Changing a nanobody's interface with TolA

The target is a Serratia protein containing a TolA C-terminal domain, associated with cell envelope integrity. Its binding site combines the edge of a beta strand with neighbouring helices.

Target sequence: MAATQLSYPERVHNAVSRELRSPEHARGQRCTISIRLRPDGKLASSKIVRGDAPLCAAASAAVQHAQFPPMANATEYALFNAVVLDFVP

Starting nanobody sequence: EVQLVESGGGLVQAGGFLRLSCELRGSIDDNYVMAWFRQAPGKEREFVAGMYRKTYYAEFVKGRFTISRDNAKSTVYLQMSSLKPEDTAIYFCARFHPGRIIIGGPSNTYWGRGTQVTVSS

In silico complex, binder last:
């Protein structure tokens, strides 16, 4: 098991952050997106749970474009296949 | 507001035993992963053992270490046995939510300061 398996949330954070293009004046806006990931890291689904429309449009785009790392084993999958992303620019 | 305080490290001979403790101070939520990582000089931090709804172990420590939890004391333990010089490292306790990630904020993992384990041959 590689040292990065339980750092998977940080890798998800980085993958999404690289793609996020916050709209003008996004400070103070919020968006919550629920996602499911396949064992190969591909996005299985996403859903906007709540938030401000401009930020959520940008956040959804970032999620769709993000390249999530594949999961190395059953442990990572069991822990990280369902994730809620809270965007707080 | 969550603080992690590791203890129990020290110098021990090969084949020996240690019990590491990680006390959680502040608000506690049972939806978090509690884990032990270690970092030897010149190496990257690596996963050792974790606890969420069940226990998980890195392949290199299988059978020698046991992770456990005492909820009354808000403490997670790593019982280490059959220690080898290769186990020499700083051991860190970590806490993170496996299903919730904040984008735009600080790190999503809480880390302790670490406790040194030194295993002599």
């Amino acid at each position: 098991m590689a040292a990065t398996q339980l750092s998977y949330p940080e890798r998800v954070h980085n993958a999404v952050s690289r793609e996020l293009r916050s709209p003008e004046h996004a400070r103070g806006q919020r968006c919550t997106i629920s996602i499911r990931l396949r064992p190969d890291g591909k996005l299985a689904s996403s859903k906007i749970v709540r938030g401000d429309a401009p930020l959520c449009a940008a956040a959804s785009a970032a999620v769709q474009h993000a390249q999530f790392p594949p999961m190395a084993n059953a442990t990572e999958y069991a822990l990280f296949n369902a994730v809620v992303l809270d965007f707080v620019p | 507001e969550v603080q992690l305080v590791e203890s129990g490290g020290g110098l021990v001979q090969a084949g020996g035993f240690l019990r590491l403790s990680c006390e959680l101070r502040g608000s506690i939520d049972d939806n978090y992963v509690m884990a032990w990582f270690r970092q030897a000089p010149g190496k990257e931090r690596e996963f050792v053992a974790g606890m969420y709804r069940k226990t998980y172990y890195a392949e290199f420590v299988k059978g020698r270490f046991t992770i456990s939890r005492d909820n009354a004391k808000s403490t997670v333990y790593l019982q280490m046995s059959s220690l080898k010089p290769e186990d020499t490292a700083i051991y860190f306790c970590a806490r993170f939510h496996p299903g919730r990630i904040i984008i735009g904020g600080p790190s999503n993992t809480y880390w302790g300061r670490g406790t040194q384990v030194t295993v002599s041959s």

Numbering is sequential along each chain and follows no antibody scheme. Every structure, gain, loss and tie here is computed rather than measured.

The binder's CDR3 loop lies along the target strand, where binder Gly99, Ile101 and Ile103 form backbone hydrogen bonds with target Val84, Asp86 and Val88. Beside the strand, binder Phe96 rests against target Pro9 and Phe80, while CDR2 meets target Thr75 and Leu79. Each design is made from and compared with the parent, meaning the best design so far.

The first substitution, T109V, replaces a CDR3 threonine that grazes target Glu10. According to the structural model, binding is essentially unaffected, so the parent stays. Val109 sits against target Pro9 and Glu10, and binder Trp111 gains contact with target Ser7 and a hydrogen bond to Glu10. Looser packing between binder Pro98 and target Leu79 may offset these gains.

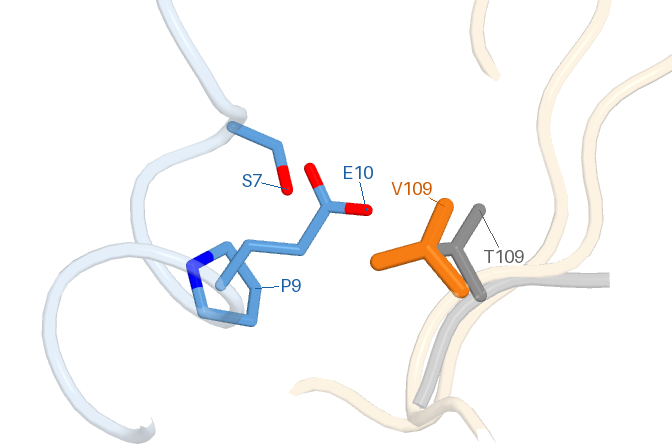
T109V near target Ser7, Pro9 and Glu10, with the old side chain gray, the new one orange and target residues blue. These views use one predicted model apiece and draw its polar contacts as dashes; a bond that most other predictions lack is treated as absent in the text.

I101K changes a CDR3 isoleucine nestled among target Pro9, Val12, His13, Val83 and Leu85. The interface is predicted to become far weaker, and the substitution is dropped. No reliable bound arrangement emerges, probably because burying lysine's charge in this largely hydrophobic pocket is costly.

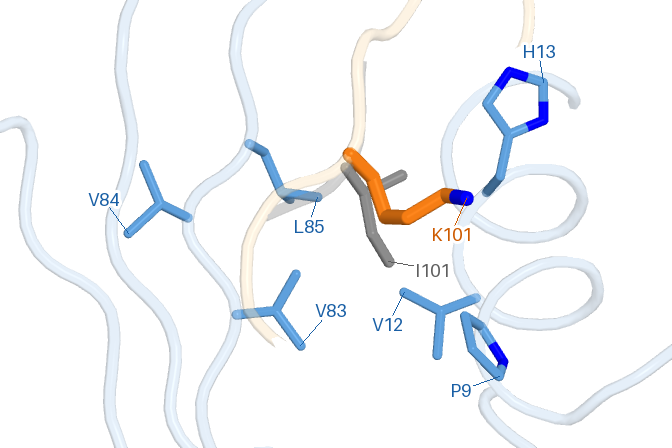
I101K with target Pro9, Val12, His13, Val83 and Leu85.

The next design combines A35L in CDR1, Y52I in CDR2 and F96I in CDR3. Ala35 has no steady target contact, Tyr52 touches target Leu79, and Phe96 touches target Pro9 and Phe80. This binder is expected to underperform the parent and is set aside. Its placement is uncertain, so contacts cannot explain the loss, though removing aromatic surface may contribute.

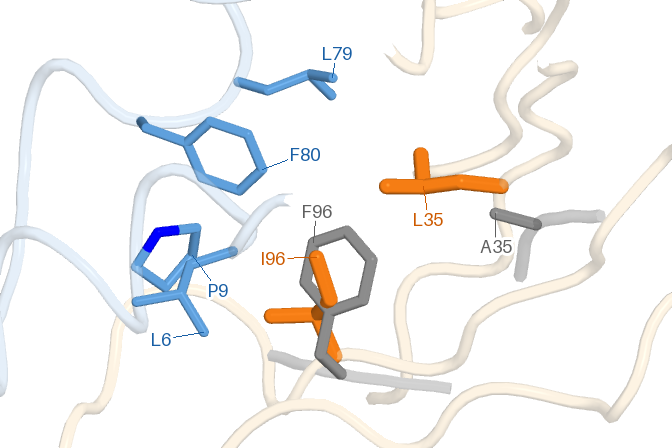
F96I and A35L with target Leu6, Pro9, Leu79 and Phe80.

A58G in CDR2 and H97R in CDR3 now accompany T109V. Neither Ala58 nor His97 steadily touches the target, and Thr109 grazes target Glu10. Predicted binding is higher, and this design becomes the parent. Val109 again meets target Pro9 and Glu10, Arg97 brushes target Phe80, and Gly58 makes no lasting contact. Binder Gly99 adds a backbone hydrogen bond to target Leu79, while binder Arg100 settles against target Val84. Since T109V alone is neutral, the gain seems to need at least one of its companions.

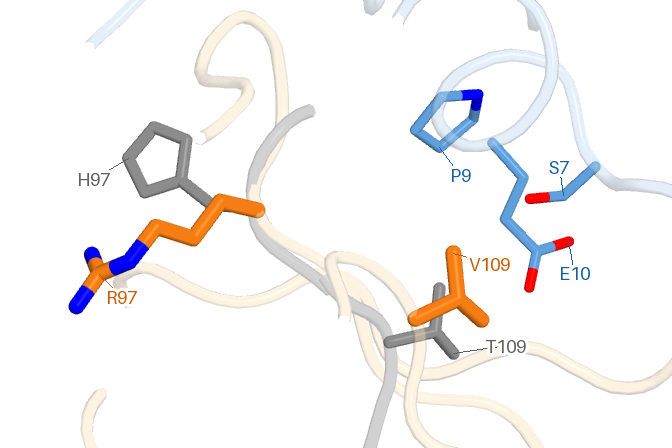
T109V and H97R with target Ser7, Pro9 and Glu10.

I102S replaces a CDR3 isoleucine that leans on target Val88. In the model it decreases binding, and the parent is retained. Ser102 only skims target His13, Asp86 and Val88, and the bond from binder Gly99 to target Leu79 disappears. A small polar side chain probably covers the valine less well.

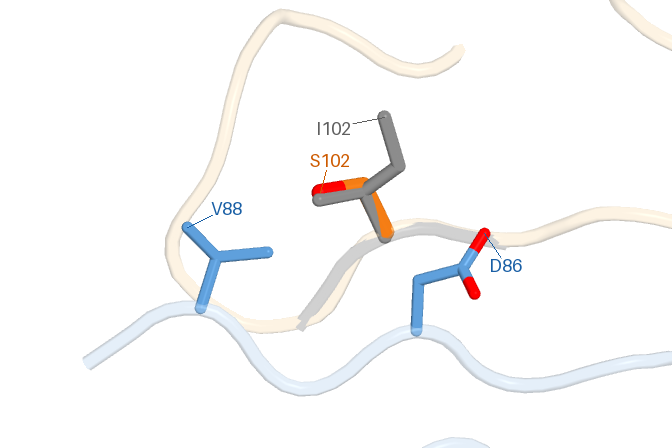
I102S beside target Asp86 and Val88.

I102S is then joined by P98K and G104S, also in CDR3. While Ile102 rests on target Val88, Pro98 lightly touches target Leu79 and Phe80, and Gly104 grazes target His13 and Val88. The modelled interface becomes far weaker, so the set is not kept. Lys98 lies against target Leu79 and Ser104 against target Val88 and Pro89, but Ser102 leaves Val88. Binder Ile101 also loses its packing with target Leu85, and binder Gly99 its bond to target Leu79, suggesting a less well seated loop.

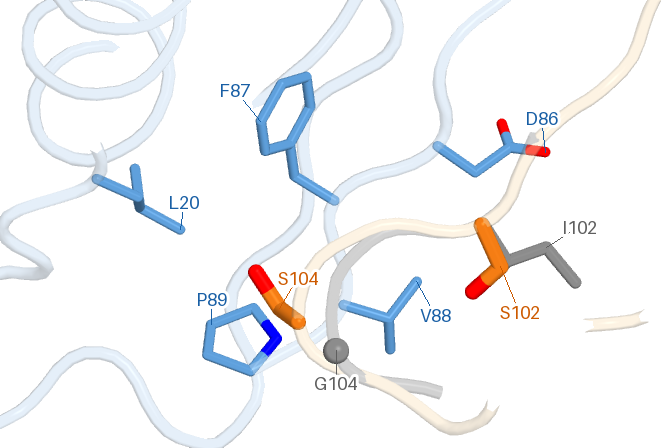
G104S and I102S with target Leu20, Asp86, Phe87, Val88 and Pro89.

Another design carries Y52S, F96Y, R100Y and I102L. Tyr52 grazes target Leu79, Phe96 contacts target Pro9, Leu79 and Phe80, and Ile102 covers target Val88. Arg100, in CDR3, lies on target Val84 and forms a salt bridge with target Asp86, despite the like charge of target Arg50 nearby. The binder is expected to fall far short of the parent and is discarded. Tyr100 hydrogen bonds to target Asp86, which Leu102 also reaches, but Tyr96 keeps only target Phe80 and Ser52 loses contact. Giving up the salt bridge is one plausible cause among several.

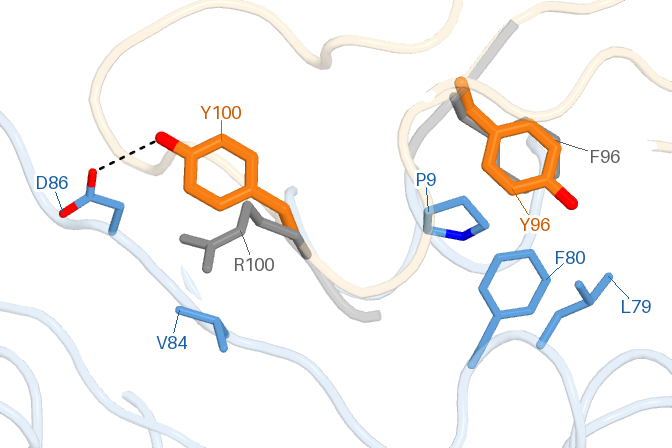
R100Y and F96Y with target Pro9, Leu79, Phe80, Val84 and Asp86.

P98K, I102S and G104S return with P106R. Pro106, in CDR3, has no steady target contact, whereas Pro98 borders target Leu79 and Phe80, and Ile102 and Gly104 lie by target Val88. Computed binding is higher, and all four substitutions pass into the new parent. Lys98 meets target Leu79, and Ser104 covers target Val88 and forms a hydrogen bond involving the backbone with target His13. This time binder Ile101 keeps target Leu85, and binder Gly99 keeps its bond to target Leu79. P106R alone separates this design from the earlier trio, so it makes the difference in this setting. Yet Arg106 has no steady target contact either, and may act through the loop's shape.

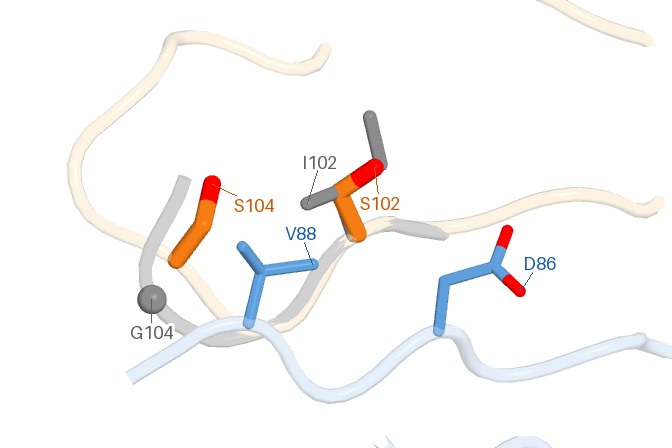
I102S and G104S beside target Asp86 and Val88.

K54D reverses the charge of a CDR2 residue with no lasting target contact. According to the model, binding is about the same, and the parent stands. Asp54 also stays clear of the target, which probably explains the indifference.

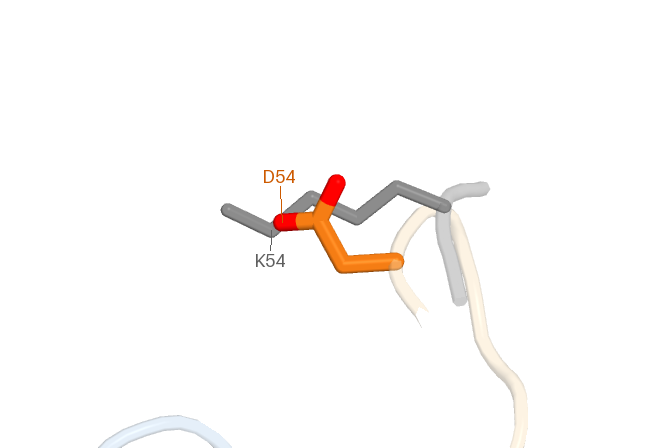
K54D, with no target residue close enough to be drawn.

Y56P and Y57I in CDR2 come with the reversion K98P. Tyr56 rests on target Thr75 and Ala78, Tyr57 grazes target Thr75, and Lys98 contacts target Leu79. The predicted interface becomes weaker, leaving the parent in place. Ile57 reaches target Leu79, but Pro98 only brushes it and Pro56 makes no steady contact. Binder Phe96 also loses its packing with target Pro9, so the cost may extend beyond the substituted positions.

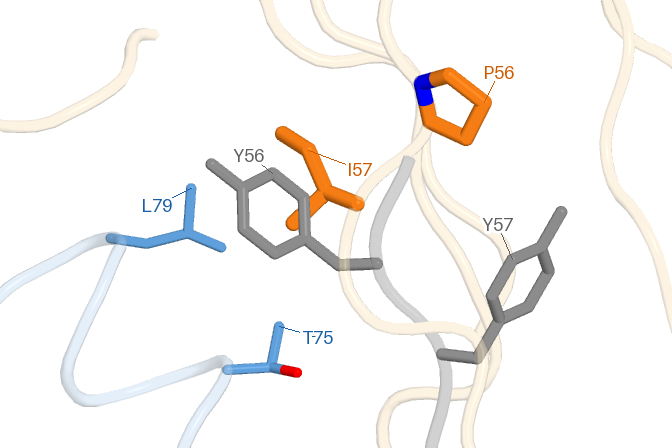
Y56P and Y57I near target Thr75 and Leu79, with the old binder laid onto the new pose.

Y56P is next made alone, removing the ring that touches target Thr75 and Ala78. With it, the binder is expected to outbind the parent, and takes its place. Pro56 has no steady target contact, but binder Tyr57 now lies against target Ala78 and Leu79, and binder Phe47, in the framework, also meets Leu79. Proline may reshape CDR2 so that these rings engage, apparently outweighing the contacts that binder Val33, Phe96 and Gly99 lose with that leucine. The preceding loss therefore points to Y57I, K98P or both.

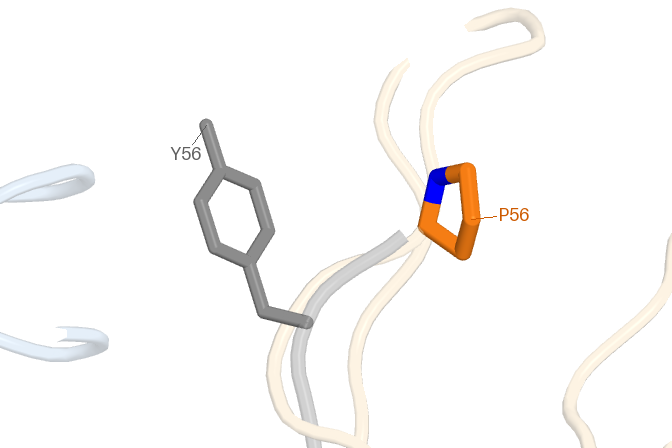
Y56P, with the old binder laid onto the new pose and no target residue close enough to be drawn.

V33F in CDR1 is combined with F96Y and I101L. Val33 grazes target Leu79, Phe96 touches target Pro9 and Phe80, and Ile101 fills the pocket around target Val12 and Leu85. Predicted binding is lower, and the parent is unchanged. Leu101 preserves the isoleucine's contacts, Phe33 meets target Leu79 and Phe80, and Tyr96 trades target Phe80 for a hydrogen bond with target Ser7. Binder Phe47 loses target Thr75 and Leu79, and binder Tyr57 loses target Ala78. Disturbed packing along this helix may be responsible, but no substitution can be singled out.

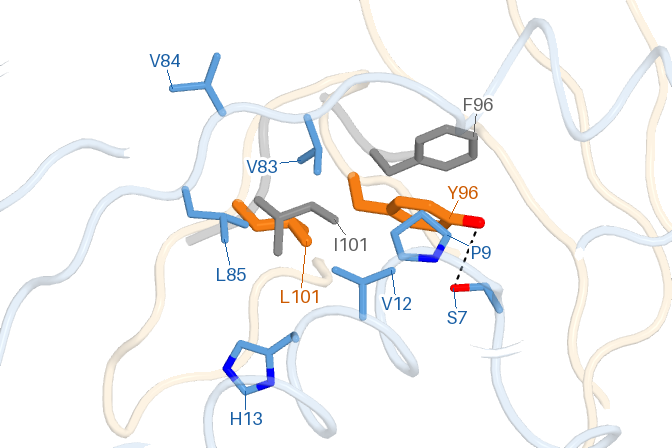
I101L and F96Y with target Ser7, Pro9, Val12, His13, Val83 and Leu85.

F96H, G99T and R100H all alter CDR3. Phe96 contacts target Pro9 and Phe80, Gly99 bonds to the backbone of target Val84, and Arg100 pairs with target Asp86. In the model, the set greatly decreases binding and is not carried forward. Thr99 keeps the backbone bond and His96 hydrogen bonds to target Ser7 while leaving Phe80. His100 touches target Val84 but forms no salt bridge. The binder shifts, giving up packing through its Phe47 and Tyr57. Losing both the charge pair and hydrophobic contact probably contributes.

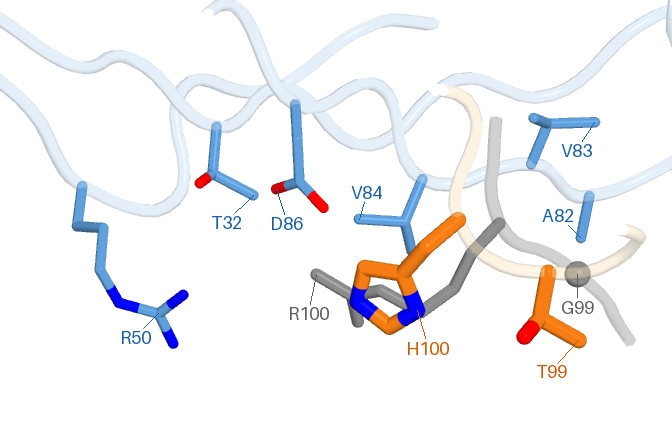
R100H and G99T with target Arg50, Ala82, Val83, Val84 and Asp86.

I101G, S102K and I103L change the stretch paired with the target strand. Ile101 occupies its pocket, Ser102 skims target His13 and Asp86, and Ile103 sits among target His13, Val16, Leu85 and Phe87. The interface is predicted to become far weaker, so the parent remains. The binder cannot be placed with confidence. Glycine would empty the pocket and make the strand more flexible, although its effect is not isolated here.

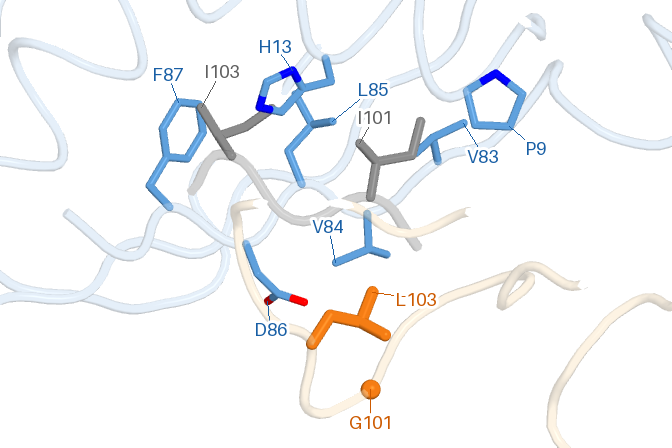
I103L and I101G near target Pro9, His13, Val83, Leu85 and Phe87, with the variant laid onto the earlier design's pose.

G58S, G99A and I101L are tried together. Gly58 grazes target Thr75, Gly99 bonds to target Val84, and Ile101 lies in the pocket around target Val12. The binder is expected to trail the parent by a wide margin and is dropped. There is no dependable pose to inspect. Because Leu101 keeps the pocket contacts in an earlier design, suspicion falls partly on replacing the glycines, which may permit tight spacing or unusual backbone angles.

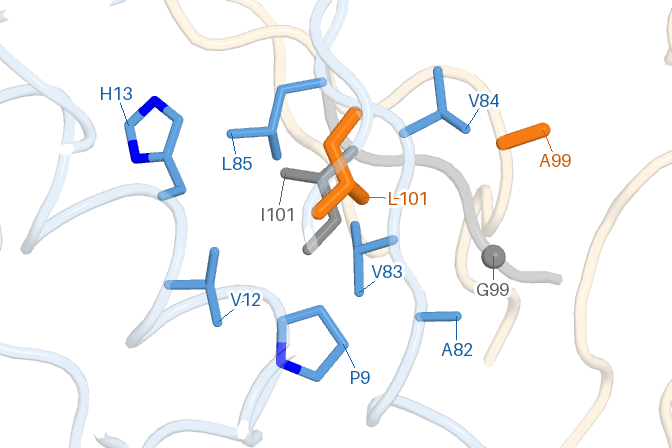
I101L and G99A with target Pro9, Val12, His13 and Ala82 through Leu85.

G58D, G99S, I101W and I103L revisit these positions. Gly58 borders target Thr75, Gly99 pairs with target Val84, and both isoleucines contact target His13 and Leu85. Computed binding is far lower, and the parent is kept. Again the bound arrangement is unresolved. Tryptophan may be too bulky for the pocket, but the other substitutions could share the blame.

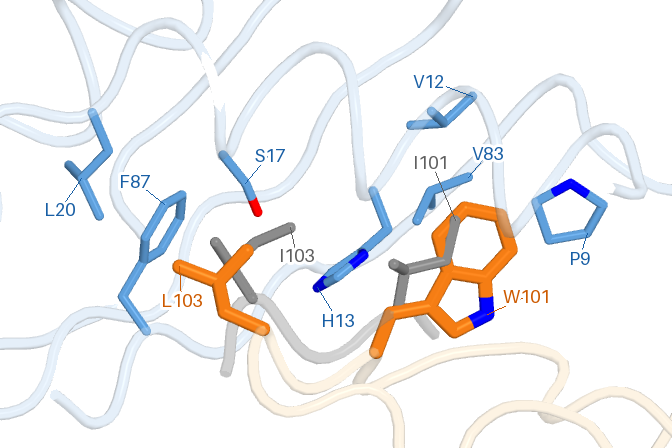
I101W and I103L with target Pro9, Val12, His13, Val83 and Phe87.

The best design overall carries Y56P, A58G, H97R, P98K, I102S, G104S, P106R and T109V. It is predicted to bind far better than the starting nanobody, and its interface is modelled with confidence.

Final sequence: EVQLVESGGGLVQAGGFLRLSCELRGSIDDNYVMAWFRQAPGKEREFVAGMYRKTPYGEFVKGRFTISRDNAKSTVYLQMSSLKPEDTAIYFCARFRKGRISISGRSNVYWGRGTQVTVSS

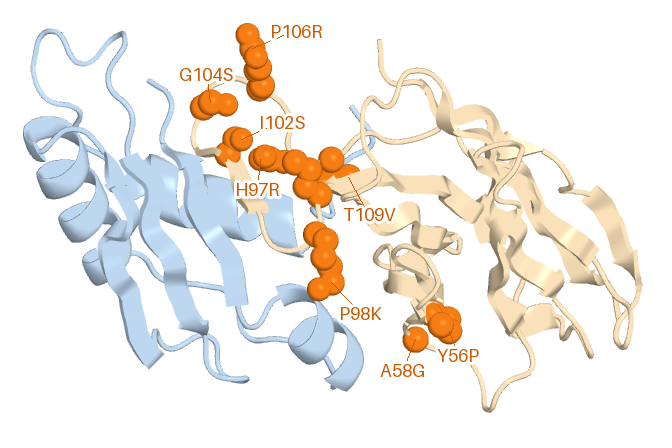
The final complex, with the target pale blue, the binder pale orange and side chains that differ from the start as orange spheres.

The predictions favor a binder whose CDR3 pairs with the backbone of target Val84, Asp86 and Val88, with binder Ile101 and Ile103 filling the largely hydrophobic surface between strand and helix. Around this core they favor glycine at binder position 99, arginine at 100 to pair with target Asp86, and phenylalanine at 96 against target Pro9 and Phe80, although these preferences rest on combined substitutions.

At the margins, the favored design covers target Leu79 with binder Phe47, Tyr57 and Lys98, helped by proline at 56, and meets target Ser7, Pro9 and Glu10 with binder Val109 and Trp111. Serine at binder position 102 is favored only alongside Lys98, Ser104 and Arg106. The predictions argue against a charge at 101 and, less directly, against a much smaller or larger residue there, or trading the salt bridge and aromatic packing for new hydrogen bonds.